The site on this cupredoxin domain-containing protein from Pseudolabrys taiwanensis mixes nonpolar side chains with charged and polar ones across strands and loops. A binder has to cover such a surface without stripping water from polar groups that it cannot pair with.

Target sequence: MPLRFYRRVESGVRVMRLRQAILPTIALLGTMLFPAVAPAQQALGIVVQSRQFAPTQLRATADAPFTLKVTNLDANPIEFASAGLRVDRIVSPNTSVTIDVAALPRGRYTFVDVMHGSPQGVLILD

The binder is a nanobody (VHH), which starts as: QVQLVESGGALVQPGGSLRLSCAASGFTYRIPAMRWYRQAPGKEREWVAGMAGRTGITSYEDSVKGRFTISRDDARNTVYLQMNSLKPEDTAVYYCNVYALTNYWGQGTQVTVSS

Co-folded model of the target and the binder:
Amino acid sequence: MPLRFYRRVESGVRVMRLRQAILPTIALLGTMLFPAVAPAQQALGIVVQSRQFAPTQLRATADAPFTLKVTNLDANPIEFASAGLRVDRIVSPNTSVTIDVAALPRGRYTFVDVMHGSPQGVLILD
Amino acid sequence: QVQLVESGGALVQPGGSLRLSCAASGFTYRIPAMRWYRQAPGKEREWVAGMAGRTGITSYEDSVKGRFTISRDDARNTVYLQMNSLKPEDTAVYYCNVYALTNYWGQGTQVTVSS
């Protein structure tokens, strides 16, 4: 189609006028009444039972920090580890640990119970 | 080139003892986690014992608890499995496994418990 559609009318147009008298009031109130609230940090959970992870695959937003709660329902201690997530924690029987994970690029990050070895799990950051 | 070599497997009578060794080479710093597995003929490989890397905390499969002991000598980069009160059911190929960014496996050593 012709480039004239881009002109969509000298726009400033409609747009311009209506907005100024009304928008400034609302915008001012909006910005004044909404201090920058840090977004809630994403929280994920993993359970270990019968030497298996549940779930075996998790997703979280890349480039943002999150917390990871690892709960061990087994009678033996585990060692939850991931080189990519930079985590290595002992989780005693019938307890939980909460791990703060720094922002990481999009990608796939494996984790394991290195005392028992299998199965592995994956955290997908996208 | 990481390499794991198991040794110490032998034929032994029921009630006997063996000590398996797993010599690790090609690691340039601490060995983080150590595990022993075994595979009996016609069965899936099963986990036997594990040792946490940093803390040295140990864990055992129920059928070997109290009879088997995992240990390590960091100066020699060697992990051991002391096996006491051996039973015919312990007959298997025993594998050591080390996790360091990825899993490394040895080729295994045969343990046979028979009269």

Every effect on binding described here, like every structure, is computed by a prediction model and has not been measured in a laboratory. Each step is compared with the incumbent, the best design so far. Substitutions are always in the binder, and numbering runs sequentially along each chain, without an antibody scheme.

## Step 1: Glutamine at 52

A52->Q, in CDR2, leaves predicted binding essentially unchanged. Neither the starting design nor the variant can be placed reliably on the target, so there are no contacts to compare. A longer, polar side chain here does not appear to anchor the binder, and the starting design remains the incumbent.

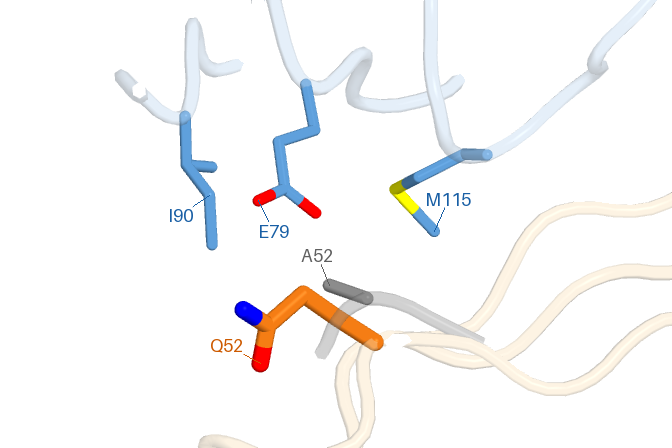
A52->Q is shown with target E79, I90 and M115, with the old side chain in gray, the new one in orange and target residues in blue. These views use one predicted model apiece and draw its polar contacts as dashes; the description keeps to bonds found in a majority of the models.

## Step 2: Leucine at 52

With A52->L, computed binding goes up sharply. The binder now has a well-defined position, with L52 resting against target strand residues E79 and I90 and loop residues V114 and M115. Leucine is close to glutamine in size, but its side chain is entirely nonpolar, which suggests that this largely greasy patch needs hydrophobicity as well as reach. This variant becomes the incumbent.

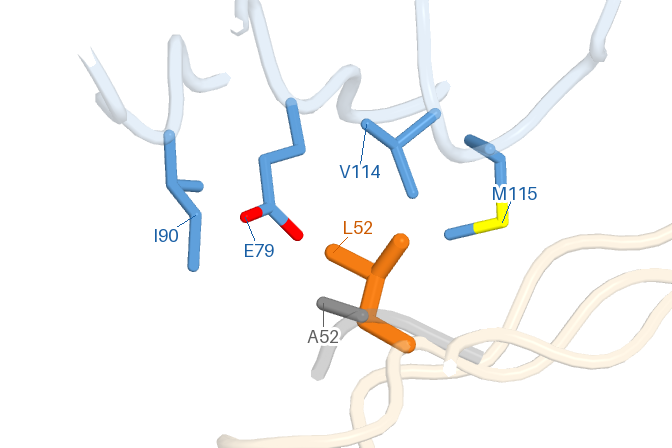
A52->L is shown with target E79, I90, V114 and M115.

## Step 3: Positions 33 and 57

Combining A33->H in CDR1 with I57->L in CDR2 gives a poorer predicted binder. H33 touches target V114 as alanine does, while L57 keeps target P77 but loses I90. Elsewhere, binder W47 no longer lies against target M115, binder R54 loses its salt bridge to target D88, and binder K65 loses its hydrogen bond to target N76. The bulkier histidine or the differently branched leucine may shift the fit. Neither is kept.

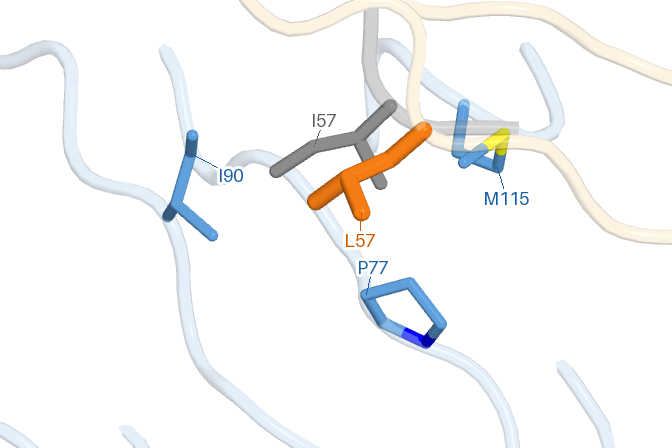
I57->L is shown with target P77, I90 and M115.

## Step 4: Tyrosines in CDR2

I57->Y and S59->Y together bring a large predicted loss. In the incumbent, I57 lies against target P77 and I90, while S59 hydrogen-bonds to target N76 and fits against it and M115. The variant has no dependable placement. Two aromatic rings may be too bulky for this close approach, though either alone could be responsible. The incumbent stands.

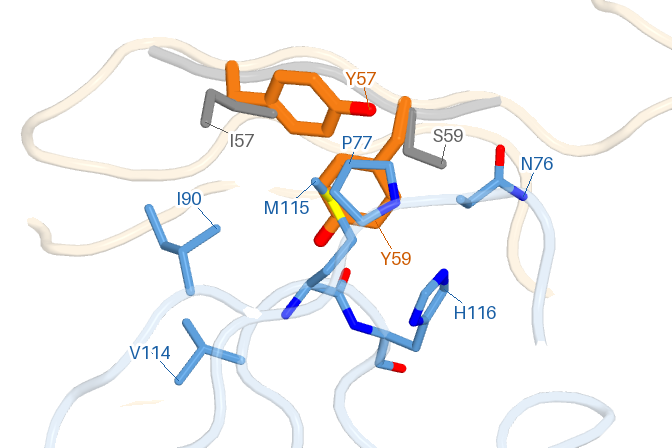
S59->Y and I57->Y are shown near target N76, P77, I90 and M115, with the variant laid onto the earlier design's pose.

## Step 5: Substitutions in all three CDRs

The variant with R35->K in CDR1, I57->L and S59->T in CDR2, and Y99->E in CDR3 is predicted to bind far more weakly. In the incumbent, R35 hydrogen-bonds to the backbone of target V114 and leans on H116, and Y99 covers target V112. With no reliable placement for the variant, these contacts and those of positions 57 and 59 cannot be followed. Lysine keeps the charge but lacks arginine's flat array of hydrogen-bond donors, and glutamate is a poor partner for valine. Both are possible causes, and the whole set is dropped.

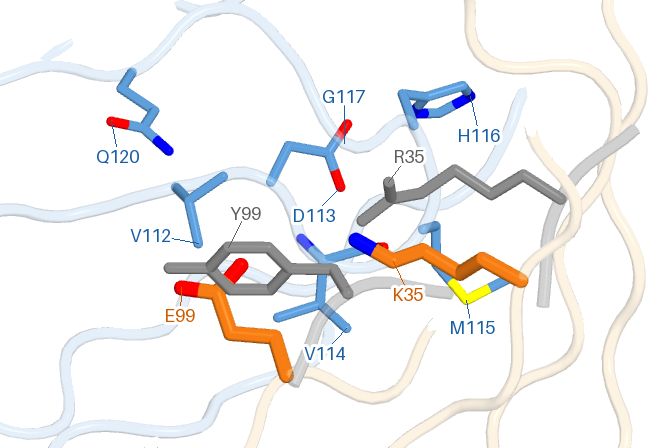
R35->K and Y99->E are shown with target residues including V112, V114, M115 and H116.

## Step 6: Positions 35, 50, 54 and 55

After R35->E in CDR1 and G50->S, R54->Y and T55->S in CDR2, predicted binding is greatly reduced. The binder's position again becomes uncertain. In the incumbent, G50 grazes target M115, R54 pairs with target D88, and T55 rests on target I90. A glutamate side chain cannot replace R35 as a donor to the target backbone, and serine may crowd the space at position 50, but the individual effects cannot be separated. None is carried forward.

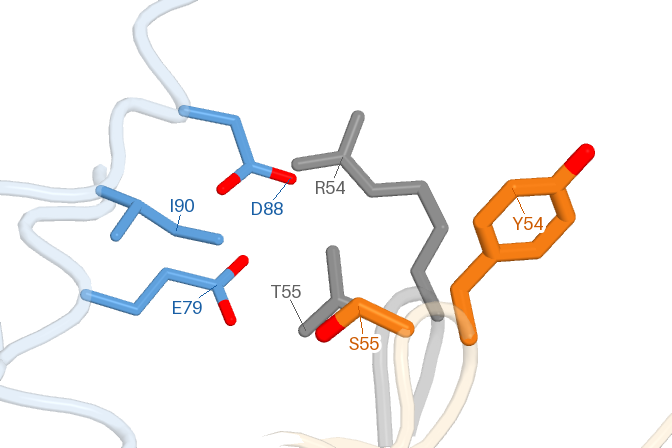
R54->Y and T55->S are shown near target E79, D88 and I90, with the variant laid onto the earlier design's pose.

## Step 7: Phenylalanine at 99

Y99->F in CDR3 makes no appreciable difference to computed binding. The ring keeps its contact with target V112 and also reaches V114. The tyrosine hydroxyl therefore seems dispensable, and the added contact brings no evident benefit. The incumbent keeps Y99.

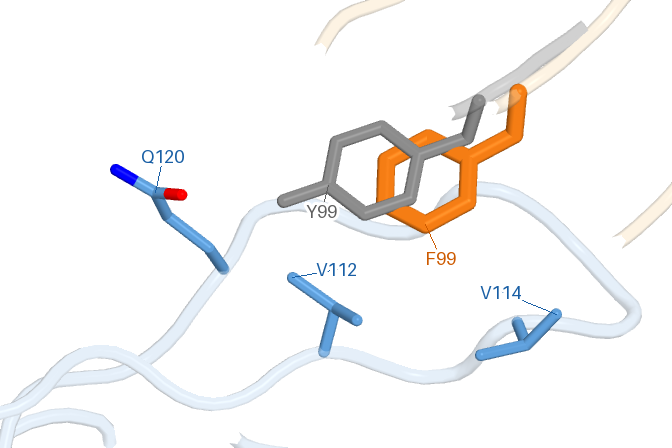
Y99->F is shown with target V112, V114 and Q120.

## Step 8: Positions 57 and 99

Predicted binding is about the same with I57->M and Y99->L. Methionine preserves isoleucine's contacts with target P77 and I90, whereas L99 loses target V112 and finds no lasting partner. Binder S59 gains a hydrogen bond to target H116, while binder W47 loses its packing and backbone hydrogen bond with target M115. These changes may offset one another, or each may matter little. Neither substitution is adopted.

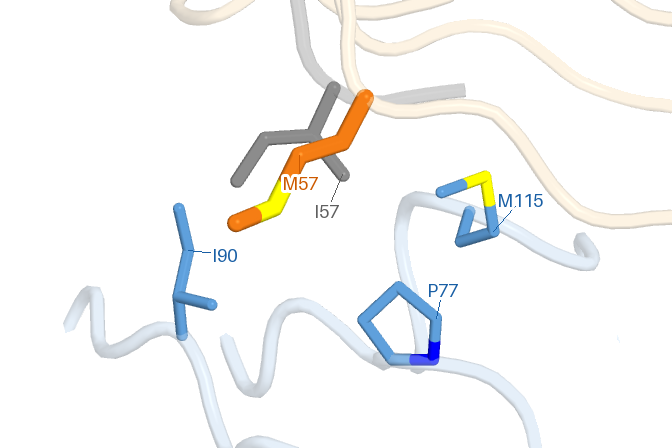
I57->M is shown with target P77, I90 and M115.

## Step 9: Positions 28 and 32

T28->I and P32->K, both in CDR1, yield a better predicted binder. Position 28 makes no persistent target contact before or after. K32 just brushes target V114, where proline has no stable contact, and binder R54 loses its salt bridge to target D88. These contacts do not explain the gain. Replacing proline might let the loop settle differently, but that substitution is not tested alone. Both enter the incumbent.

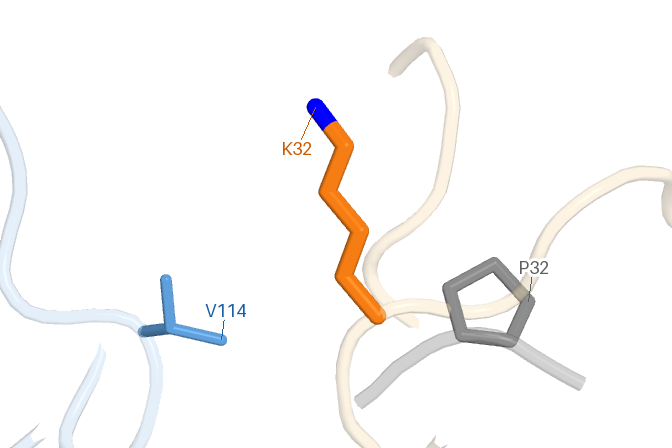
P32->K is shown with target V114.

## Step 10: Positions 35, 52, 57 and 59

With R35->I, L52->Q, I57->P and S59->D, computed binding goes down steeply. I35 touches target M115 but lacks arginine's hydrogen bonds to the backbone of V114 and M115. Q52 hydrogen-bonds to target E79 and keeps M115, but gives up I90 and V114. P57 rests on target P77 alone, where isoleucine lightly touches P77, I90 and M115.

New polar contacts do form. D59 keeps the hydrogen bond to target N76, adds one to H116 and makes a salt bridge with R51. Binder K32 pairs with target D88, and binder Y37 engages target S118. They probably cannot repay the lost nonpolar packing and backbone bonds, since polar groups must shed water in order to pair. The incumbent is retained.

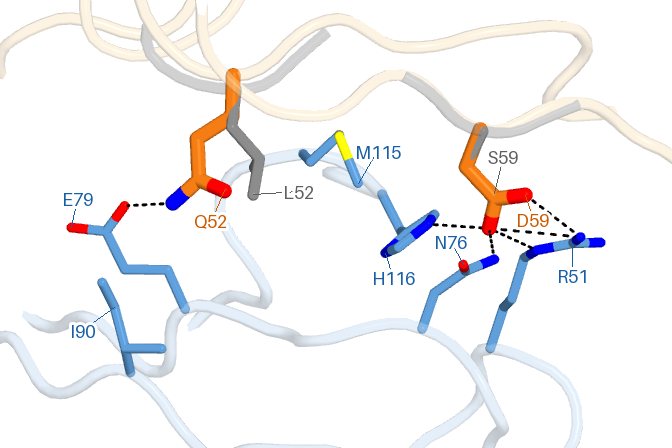
S59->D and L52->Q are shown with target R51, N76, E79, I90, M115 and H116, with the old binder laid onto the new pose.

## Step 11: Lysine at 54

R54->K in CDR2 leaves computed binding level. R54 only skims target D88 in this incumbent, and lysine makes no sustained contact. Together with step 9, this suggests that pairing with D88 contributes little. R54 stays in the incumbent.

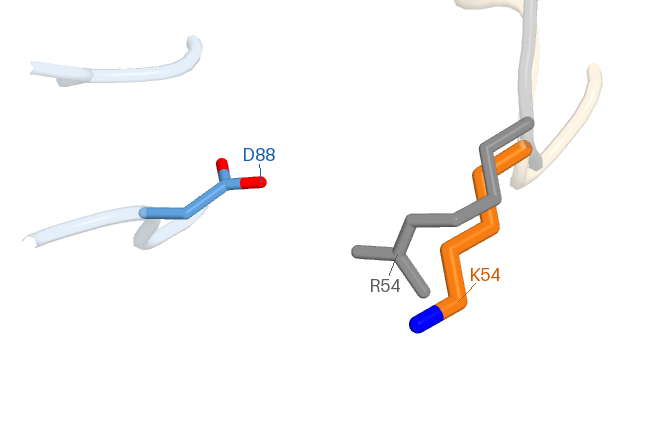
R54->K is shown with target D88.

## Step 12: Position 99 revisited

Y99->F, now alongside I28 and K32, again leaves predicted binding effectively unchanged. Here tyrosine lies against target V114, and phenylalanine spans V112 and V114. The two rings appear interchangeable in both backgrounds, and Y99 is retained.

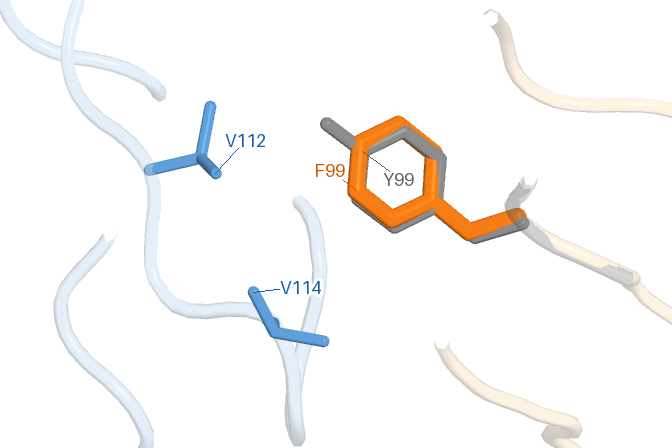
Y99->F is shown with target V112 and V114, with the old binder laid onto the new pose.

## Step 13: Starting residues at 32 and 52

Making K32->P and L52->A produces a far poorer predicted binder. The light touch of K32 on target V114 is gone, as is the packing of L52 against target E79, I90, V114 and M115, and no trustworthy placement remains. Step 2 points to the missing leucine as the likely main cause, although proline may contribute. Both reversions are discarded.

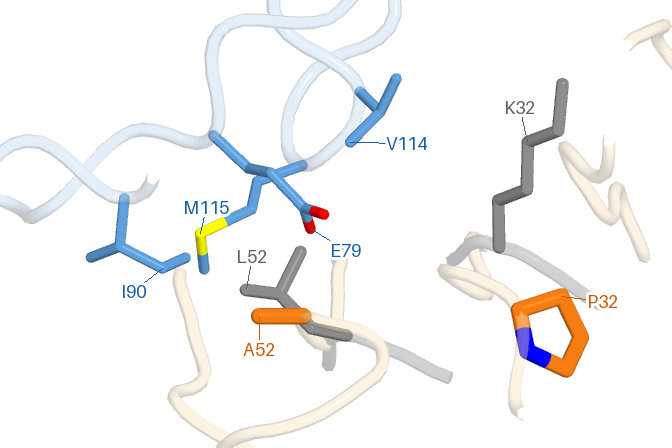
L52->A and K32->P are shown with target E79, I90, V114 and M115.

## Step 14: Smaller side chains

I28->T, L52->A, I57->V and Y99->A amount to a large predicted loss. A52 makes only glancing contact with target E79, I90 and M115 and misses V114. V57 sits against target P77 and M115 without reaching I90, A99 still touches target V114, and position 28 stays out of contact. Binder R35 trades its hydrogen bond to the backbone of target M115 for packing against M115 and G117, and binder E61 gains a salt bridge to target R51. An underfilled patch at position 52 fits the earlier results, though the other substitutions may share the cost. The incumbent holds.

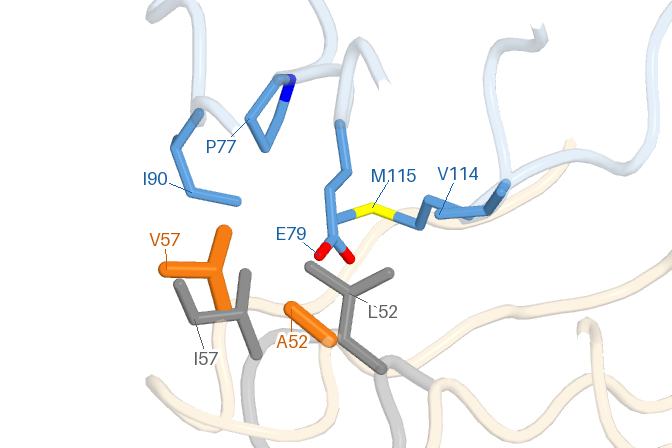
L52->A and I57->V are shown with target P77, E79, I90, V114 and M115.

## Step 15: Positions 29, 54, 55 and 103

With Y29->D in CDR1, R54->K and T55->S in CDR2, and N103->D in CDR3, the design is predicted to bind more tightly. Positions 29 and 103 have no lasting target contact in either form, K54 loses arginine's faint contact with target D88, and S55 grazes target I90 as threonine does. The contacts leave the gain unexplained. Since R54->K alone is neutral, the other substitutions or the combination presumably matter, perhaps through loop shape or a more negative overall charge. All four are carried forward.

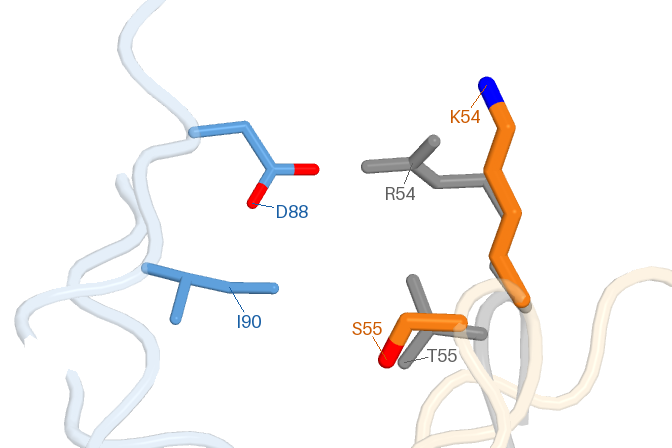
T55->S and R54->K are shown with target D88 and I90.

## The resulting design

The best design overall comes from step 15: QVQLVESGGALVQPGGSLRLSCAASGFIDRIKAMRWYRQAPGKEREWVAGMLGKSGITSYEDSVKGRFTISRDDARNTVYLQMNSLKPEDTAVYYCNVYALTDYWGQGTQVTVSS

It carries T28->I, Y29->D, P32->K, A52->L, R54->K, T55->S and N103->D. Predicted binding is greatly improved over the start, and the interface is modelled with confidence.

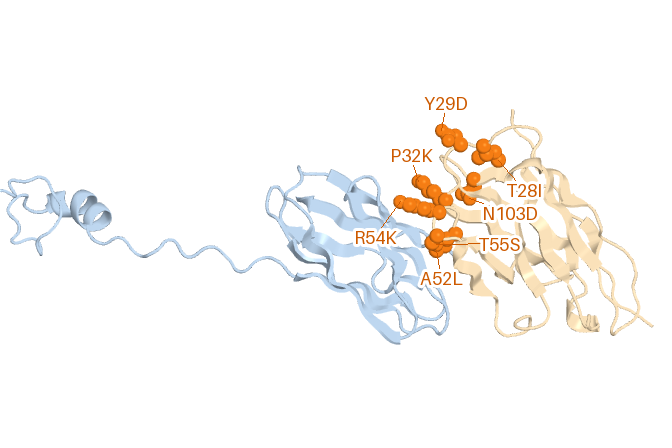
The whole final complex is shown with the target in pale blue, the binder in pale orange and the side chains that differ from the start as orange spheres.

## What this target wants

The predictions most clearly favor leucine at binder position 52, covering target E79, I90, V114 and M115. Alanine appears too short and glutamine too polar. They also favor a nonpolar residue at 57 that reaches both target P77 and I90, as isoleucine and methionine do. Binder A33 and Y99 add cover over target V114, and phenylalanine serves equally at 99.

Around this nonpolar center, the favored design uses R35 to hydrogen-bond to the backbone of target V114 and M115, and the small S59 to bond to target N76. Both are changed only alongside other positions, so their importance is inferred. The binder framework also takes part: W47 lies against target R51, M115 and H116 and bonds to the M115 backbone, Y37 bonds to the backbone of target H116, and K65 and the Y60 backbone bond to target N76.

The predictions disfavor combinations that replace R35, put tyrosines at 57 and 59, or trade the packing of L52 for polar contacts. Salt bridges to target D88 or R51 do not rescue designs that lack this leucine. With the center intact, grouped substitutions at and beyond the rim can bring further predicted gains, even where direct contacts offer no reason for them.